Our target is a nascent polypeptide-associated complex protein from Sulfolobus acidocaldarius. The site takes in a helix near its N-terminus, a set of beta strands and the adjoining loops, and facing it is a 93-residue minibinder.

Here is the target: MPKFNPKQMKDLERMLGLKTEQLNAVKVTIELQDKILVIDNPVVVKMLAQGQEVFSVMGSAREESKQQQKVEIKEEDVKFIMEQTGKSEKEAREALEKSNGDIAKAILALTEGENK

And here is the starting binder: DDNKPYFLNMRIKFKGNPYYLGIPLKFKTKKAAKKFVKRSVRLVKKNPEVEEMIIDLWSEDESVYIHIKRDEKGKVTIKYEAPPSFDIEEVLN

Here is the predicted structure of the unmutated complex.
């Protein structure tokens, strides 16, 4: 990715009173109400001017759905839930996914439904 | 009069860089906005590394557009749209 060189930044600071910092960002994520925009390997410049902090972000955005957040599920956790509840691997994994990785919540979901 | 907020969006393109650097700012007064615009015009005139600058400046009452380009020979040209009330010559000189 092209970067703004120090001479370019120095001139902005000197002549316009803009304090600048180019950030070494690997990704910028913009969360909208119905989707997520992701810019990989962006050029990001942070600026302070007139008492205002602003960020300039440059790069091509791609869209991601908000409905597909993958929770990283550890196999140890799935096995533990199976041992505690007597449920199948599929049931334990699904409960853990619905509980966003929270083992205690997943166990409660699997055992509360059976009390009646 | 002078105590109405002004909004500015400035885009700068440097030689050898495909991106425009966008700089959005808000000013509490017309005077502060004009001073910043004047400094910005001076930057392009003095710095051959700046190929292009685009300034959009507006308030509830007026809007100003300034487009500054440097050609391959280094000559700077300025095109603008501004109401008479803005006194565009003050910021271009």
């Amino acid at each position: 990715m092209p970067k703004f060189n120090p001479k370019q930044m120095k001139d902005l600071e000197r002549m316009l009173g803009l304090k600048t910092e180019q950030l070494n960002a690997v990704k910028v994520t913009i969360e909208l109400q119905d989707k997520i925009l992701v810019i990989d390997n962006p050029v990001v410049v942070k600026m302070l001017a007139q008492g205002q902090e602003v960020f300039s972000v440059m790069g091509s955005a791609r869209e991601e759905s908000k409905q597909q957040q993958k929770v990283e599920i550890k196999e140890e956790d799935v096995k533990f839930i199976m041992e505690q509840t007597g449920k199948s691997e599929k049931e334990a994994r699904e409960a853990l996914e619905k509980s966003n990785g929270d083992i205690a919540k997943a166990i409660l979901a699997l055992t509360e439904g059976e009390n009646k | 009069d002078d105590n109405k907020p002004y909004f500015l969006n400035m885009r700068i393109k440097f030689k050898g860089n495909p991106y425009y650097l966008g700089i959005p700012l808000k000013f509490k007064t017309k005077k502060a906005a004009k001073k910043f615009v004047k400094r910005s015009v001076r930057l392009v005139k003095k710095n051959p590394e700046v190929e292009e600058m685009i300034i959009d400046l507006w308030s509830e009452d007026e809007s100003v557009y300034i487009h500054i380009k440097r050609d391959e020979k280094g000559k700077v040209t300025i095109k603008y749209e501004a109401p008479p009330s803005f006194d565009i010559e003050e910021v271009l000189n």

Every structure and outcome here is a computer prediction, untested by experiment.

At the start, the binder's second strand, L21 through F27, runs along the target's strands and makes backbone hydrogen bonds to target S56 and Q52. The binder's first helix rests against target M15, L16 and L18. We compare each mutant with the current lead, the best design so far.

We begin with P24I, in the binder's second strand. Against the target, this mutant is predicted to perform on par with the starting design. Proline rests against target V54, while isoleucine only grazes it. Small gains appear elsewhere, including a backbone hydrogen bond from binder K15 to target Q8, but they bring no net advantage, and proline stays.

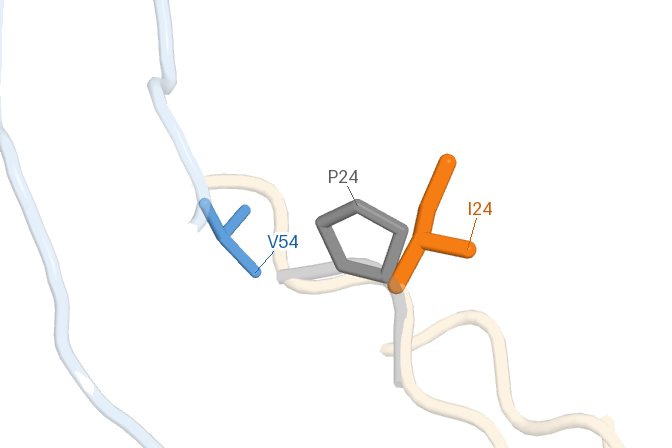
P24I beside target V54, with the old side chain in gray, the new one in orange and the target's residues in blue. Each close-up shows one of several predicted models, with close polar atoms joined by dashes; only those that persist from model to model count as bonds in the text.

Next is L21Y, on the same strand, which seems to hurt predicted binding badly. Leucine sits against target F4 and V45, both hydrophobic. With tyrosine, the binder cannot be placed reliably, so we have no new contacts to read. A large ring with a polar hydroxyl may simply be a poor fit here. We keep leucine.

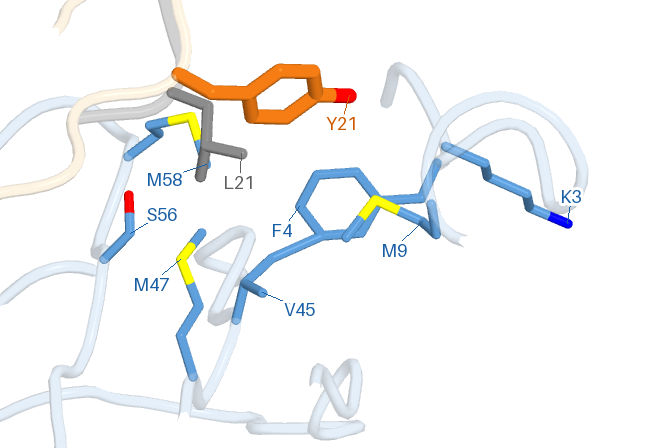
L21Y among target residues including F4, M9, V45 and M47.

Following L21F, the binder is expected to bind less tightly than the current lead. Phenylalanine keeps target F4 and V45 and also reaches L12, M47 and M58. Notice that it touches more of the target and still does worse. Even without the hydroxyl, a rigid ring appears to suit this spot less well than leucine, which stays.

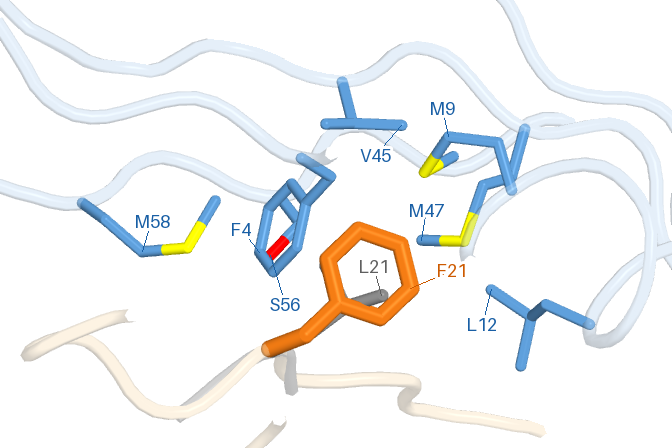
L21F with target F4, L12, V45, M47 and M58 among the residues shown.

The N47D mutant, altered in the loop after the binder's first helix, probably binds about equally, going by the prediction. Asparagine hydrogen bonds to target D11, and aspartate replaces that bond with a negative charge beside another negative charge. You might expect a penalty, so its absence suggests that the hydrogen bond is worth little. The current lead is unchanged.

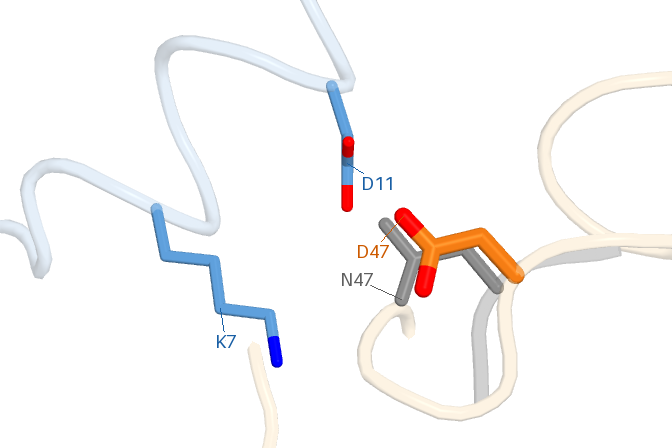
N47D near target K7 and D11.

After Y19L, in the loop before the second strand, the binder is predicted to hold on more tightly than the current lead does. Tyrosine touches target M1, P2, V43 and M58. Leucine keeps V43 and trades the others for target K3 and F4, while binder I23 picks up target L12. The smaller hydrophobic side chain may settle more easily beside F4. This mutant becomes the current lead.

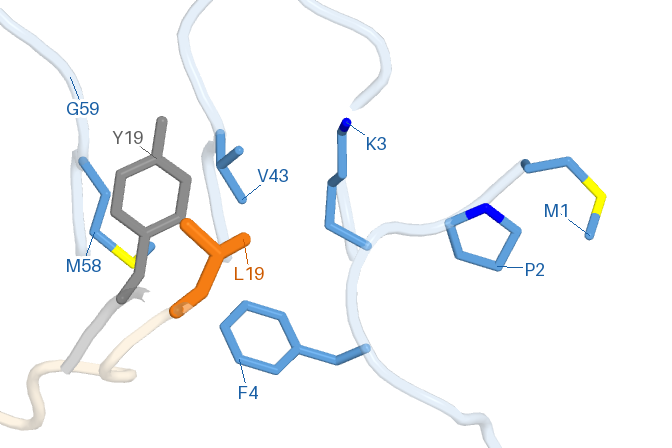
Y19L with target residues including M1, P2, K3, F4, V43 and M58.

Against the target, L25K is predicted to perform far worse than the current lead. This second-strand leucine lies against target A49, and with lysine there is no trustworthy arrangement of the complex. A plausible reading is that alanine's methyl group offers nothing to compensate a charge drawn out of water. Leucine stays.

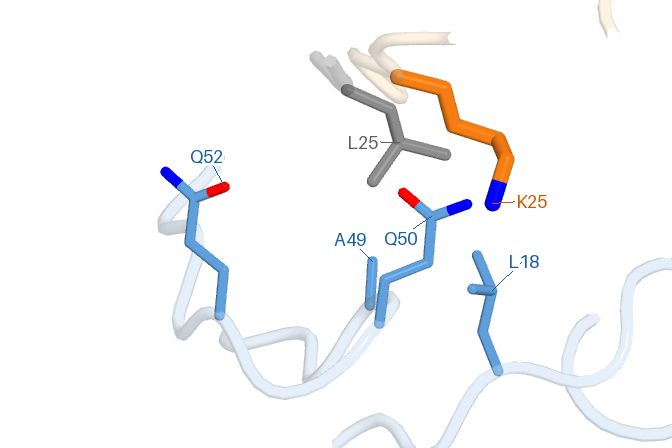
L25K near target L18, A49, Q50 and Q52.

Now L21M, which seems to hurt modelled binding. In the current lead, leucine touches target F4, M9 and V45. Methionine keeps the first two but exchanges V45 for L12, and binder P24 loses target V54. With a flexible chain falling short as well as both rings, leucine's compact, branched shape looks like the better fit, and we retain it.

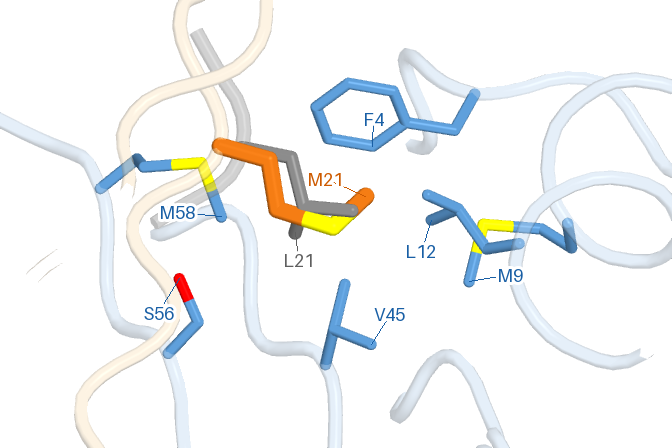
L21M with target residues including F4, M9, L12 and V45.

Following R39W, in its first helix, the binder is expected to bind slightly less tightly. Arginine hydrogen bonds to the backbone of target M15 and leans on L16. Tryptophan touches both but gives up the bond, and the binder shifts on the target. Binder F14 gains contacts on the target's helix, while binder K26 loses its backbone hydrogen bond to target Q52. Making room for the ring may disturb the strand pairing, and arginine stays.

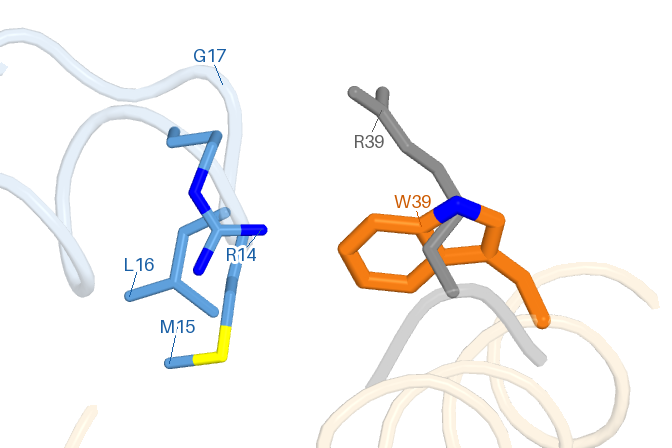
R39W beside target R14, M15, L16 and G17.

The N47F mutant probably binds the target better, according to the prediction. The loop's hydrogen bond to target D11 gives way to a ring lying against D11 and M15, and binder K46 also comes into contact with M15. Recall that aspartate loses the same bond at no apparent cost. Together, these results suggest that covering this face of the helix is worth more than bonding to D11. We carry N47F forward alongside Y19L.

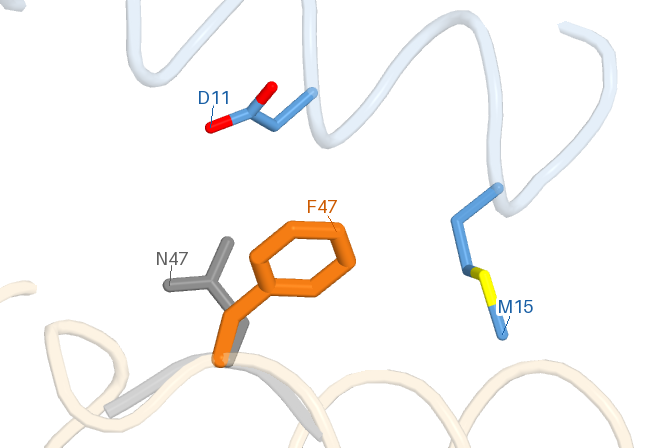
N47F beside target D11 and M15.

After P24F, the modelled binder holds on more loosely than the current lead does. Like isoleucine, phenylalanine only brushes target V54, where proline sits against it, and binder I12 also loses target L12. Since isoleucine is tolerated, the weakened V54 contact cannot be the whole explanation. Perhaps the ring's bulk is harder to accommodate. Proline remains.

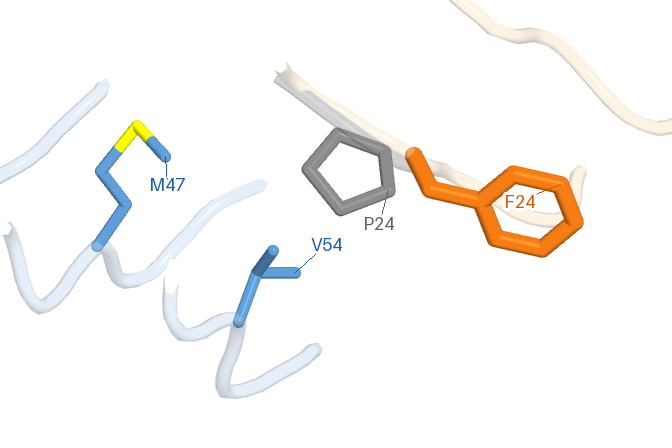
P24F near target M47 and V54.

Against the target, K26E is computed to perform on par with the current lead. Glutamate makes the same backbone hydrogen bond to target Q52 as lysine, though binder K46 loses its contact with target M15. A main-chain bond need not depend on side-chain charge, which may be why this strand position tolerates the reversal. We stay with lysine.

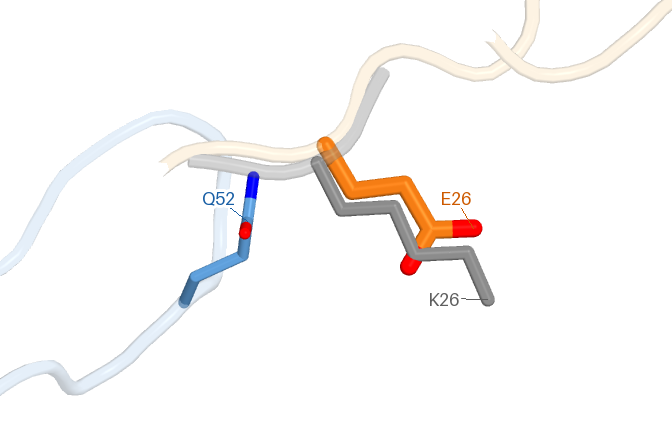
K26E beside target Q52.

At the same position, K26Y seems to hurt predicted binding severely. The backbone bond to target Q52 disappears, and tyrosine turns to target Q50, with hydrogen bonds and packing. Farther away, binder L19 loses target K3, and binder L21 loses target M9. Lysine and glutamate both preserve the Q52 pairing, so the inference is that tyrosine pulls the strand out of its preferred alignment. The substitution is dropped.

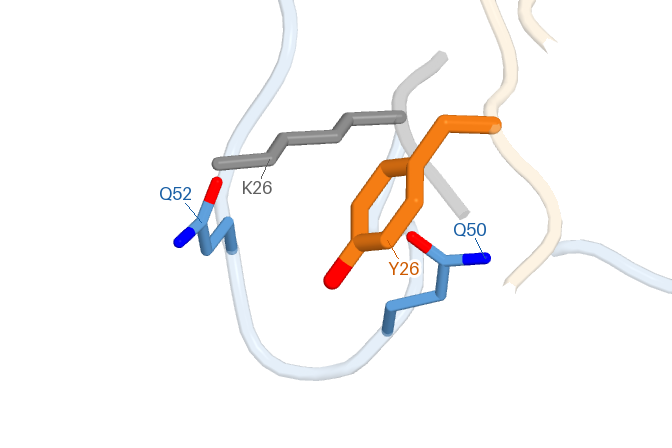
K26Y beside target Q50 and Q52.

Following E49D, in the loop after its first helix, the binder is expected to bind slightly more tightly. Glutamate touches target Q8 but brings its negative charge close to target D11. Aspartate, one carbon shorter, hardly reaches Q8 and no longer crowds D11. Reduced repulsion may explain the small gain, although a like charge at position 47 carries no clear penalty. Binder R39 also loses its hydrogen bond to the backbone of target M15. E49D joins the current lead.

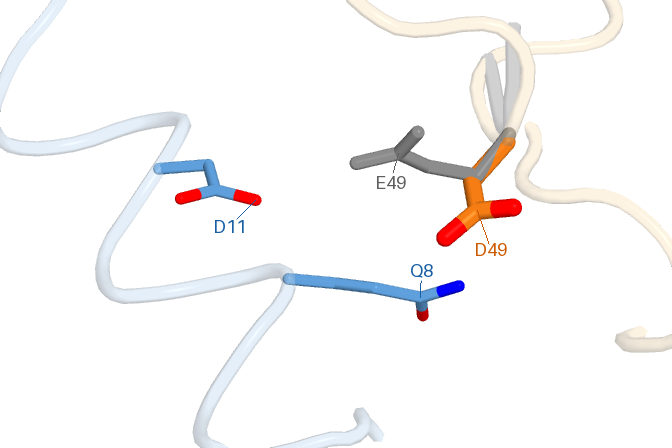
E49D near target Q8 and D11.

The G22P mutant, in the second strand, probably binds about equally, as modelled. Proline keeps glycine's backbone hydrogen bond to target S56, presumably through its carbonyl, since it has no amide hydrogen to donate. Its ring adds contacts with target S56 and M58, and the contacts alone do not explain why that brings no benefit. Glycine stays.

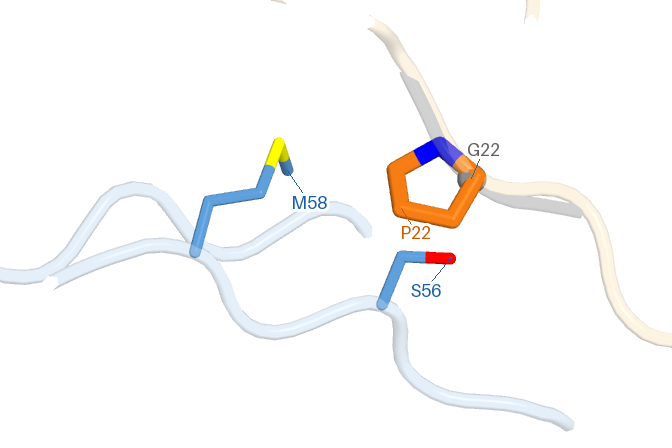
G22P beside target S56 and M58.

So the best design overall carries Y19L, N47F and E49D. It is predicted to do far better than the start, with moderate confidence in the modelled interface.

Here is its sequence: DDNKPYFLNMRIKFKGNPLYLGIPLKFKTKKAAKKFVKRSVRLVKKFPDVEEMIIDLWSEDESVYIHIKRDEKGKVTIKYEAPPSFDIEEVLN

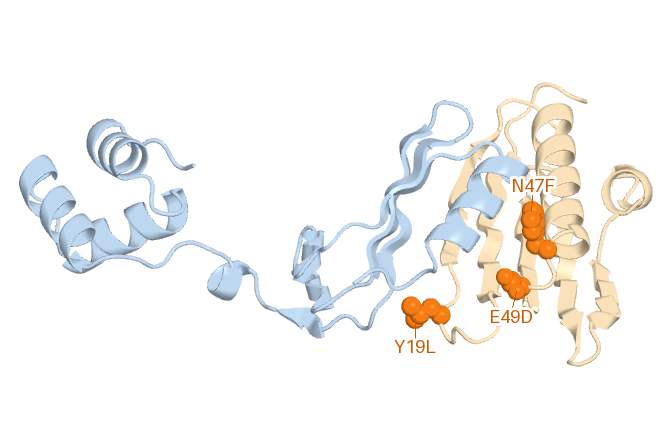
The whole final complex, with the target in pale blue, the binder in pale orange and the side chains that differ from the start as orange spheres.

What, then, does this target want? The predictions favor a binder strand held by backbone hydrogen bonds from position 22 to target S56 and from position 26 to target Q52. Along it go hydrophobic side chains: L21 against target F4, M9 and V45, I23 against target L12 and M47, and L25 against target A49. Glycine or proline serves at 22, proline or isoleucine at 24, and lysine or glutamate at 26.

Around that strand, the binder's helix covers target M15 and L16. The predictions favor leucine at binder position 19 beside target F4, phenylalanine at 47 over target D11 and M15, and, by a small margin, the shorter acid at 49. They disfavor aromatic rings at 21, 24 and 26, methionine at 21, lysine at 25 and, mildly, tryptophan at 39. Along the strand especially, they favor a side chain that fits and preserves the backbone pairing over one that merely touches more of the target.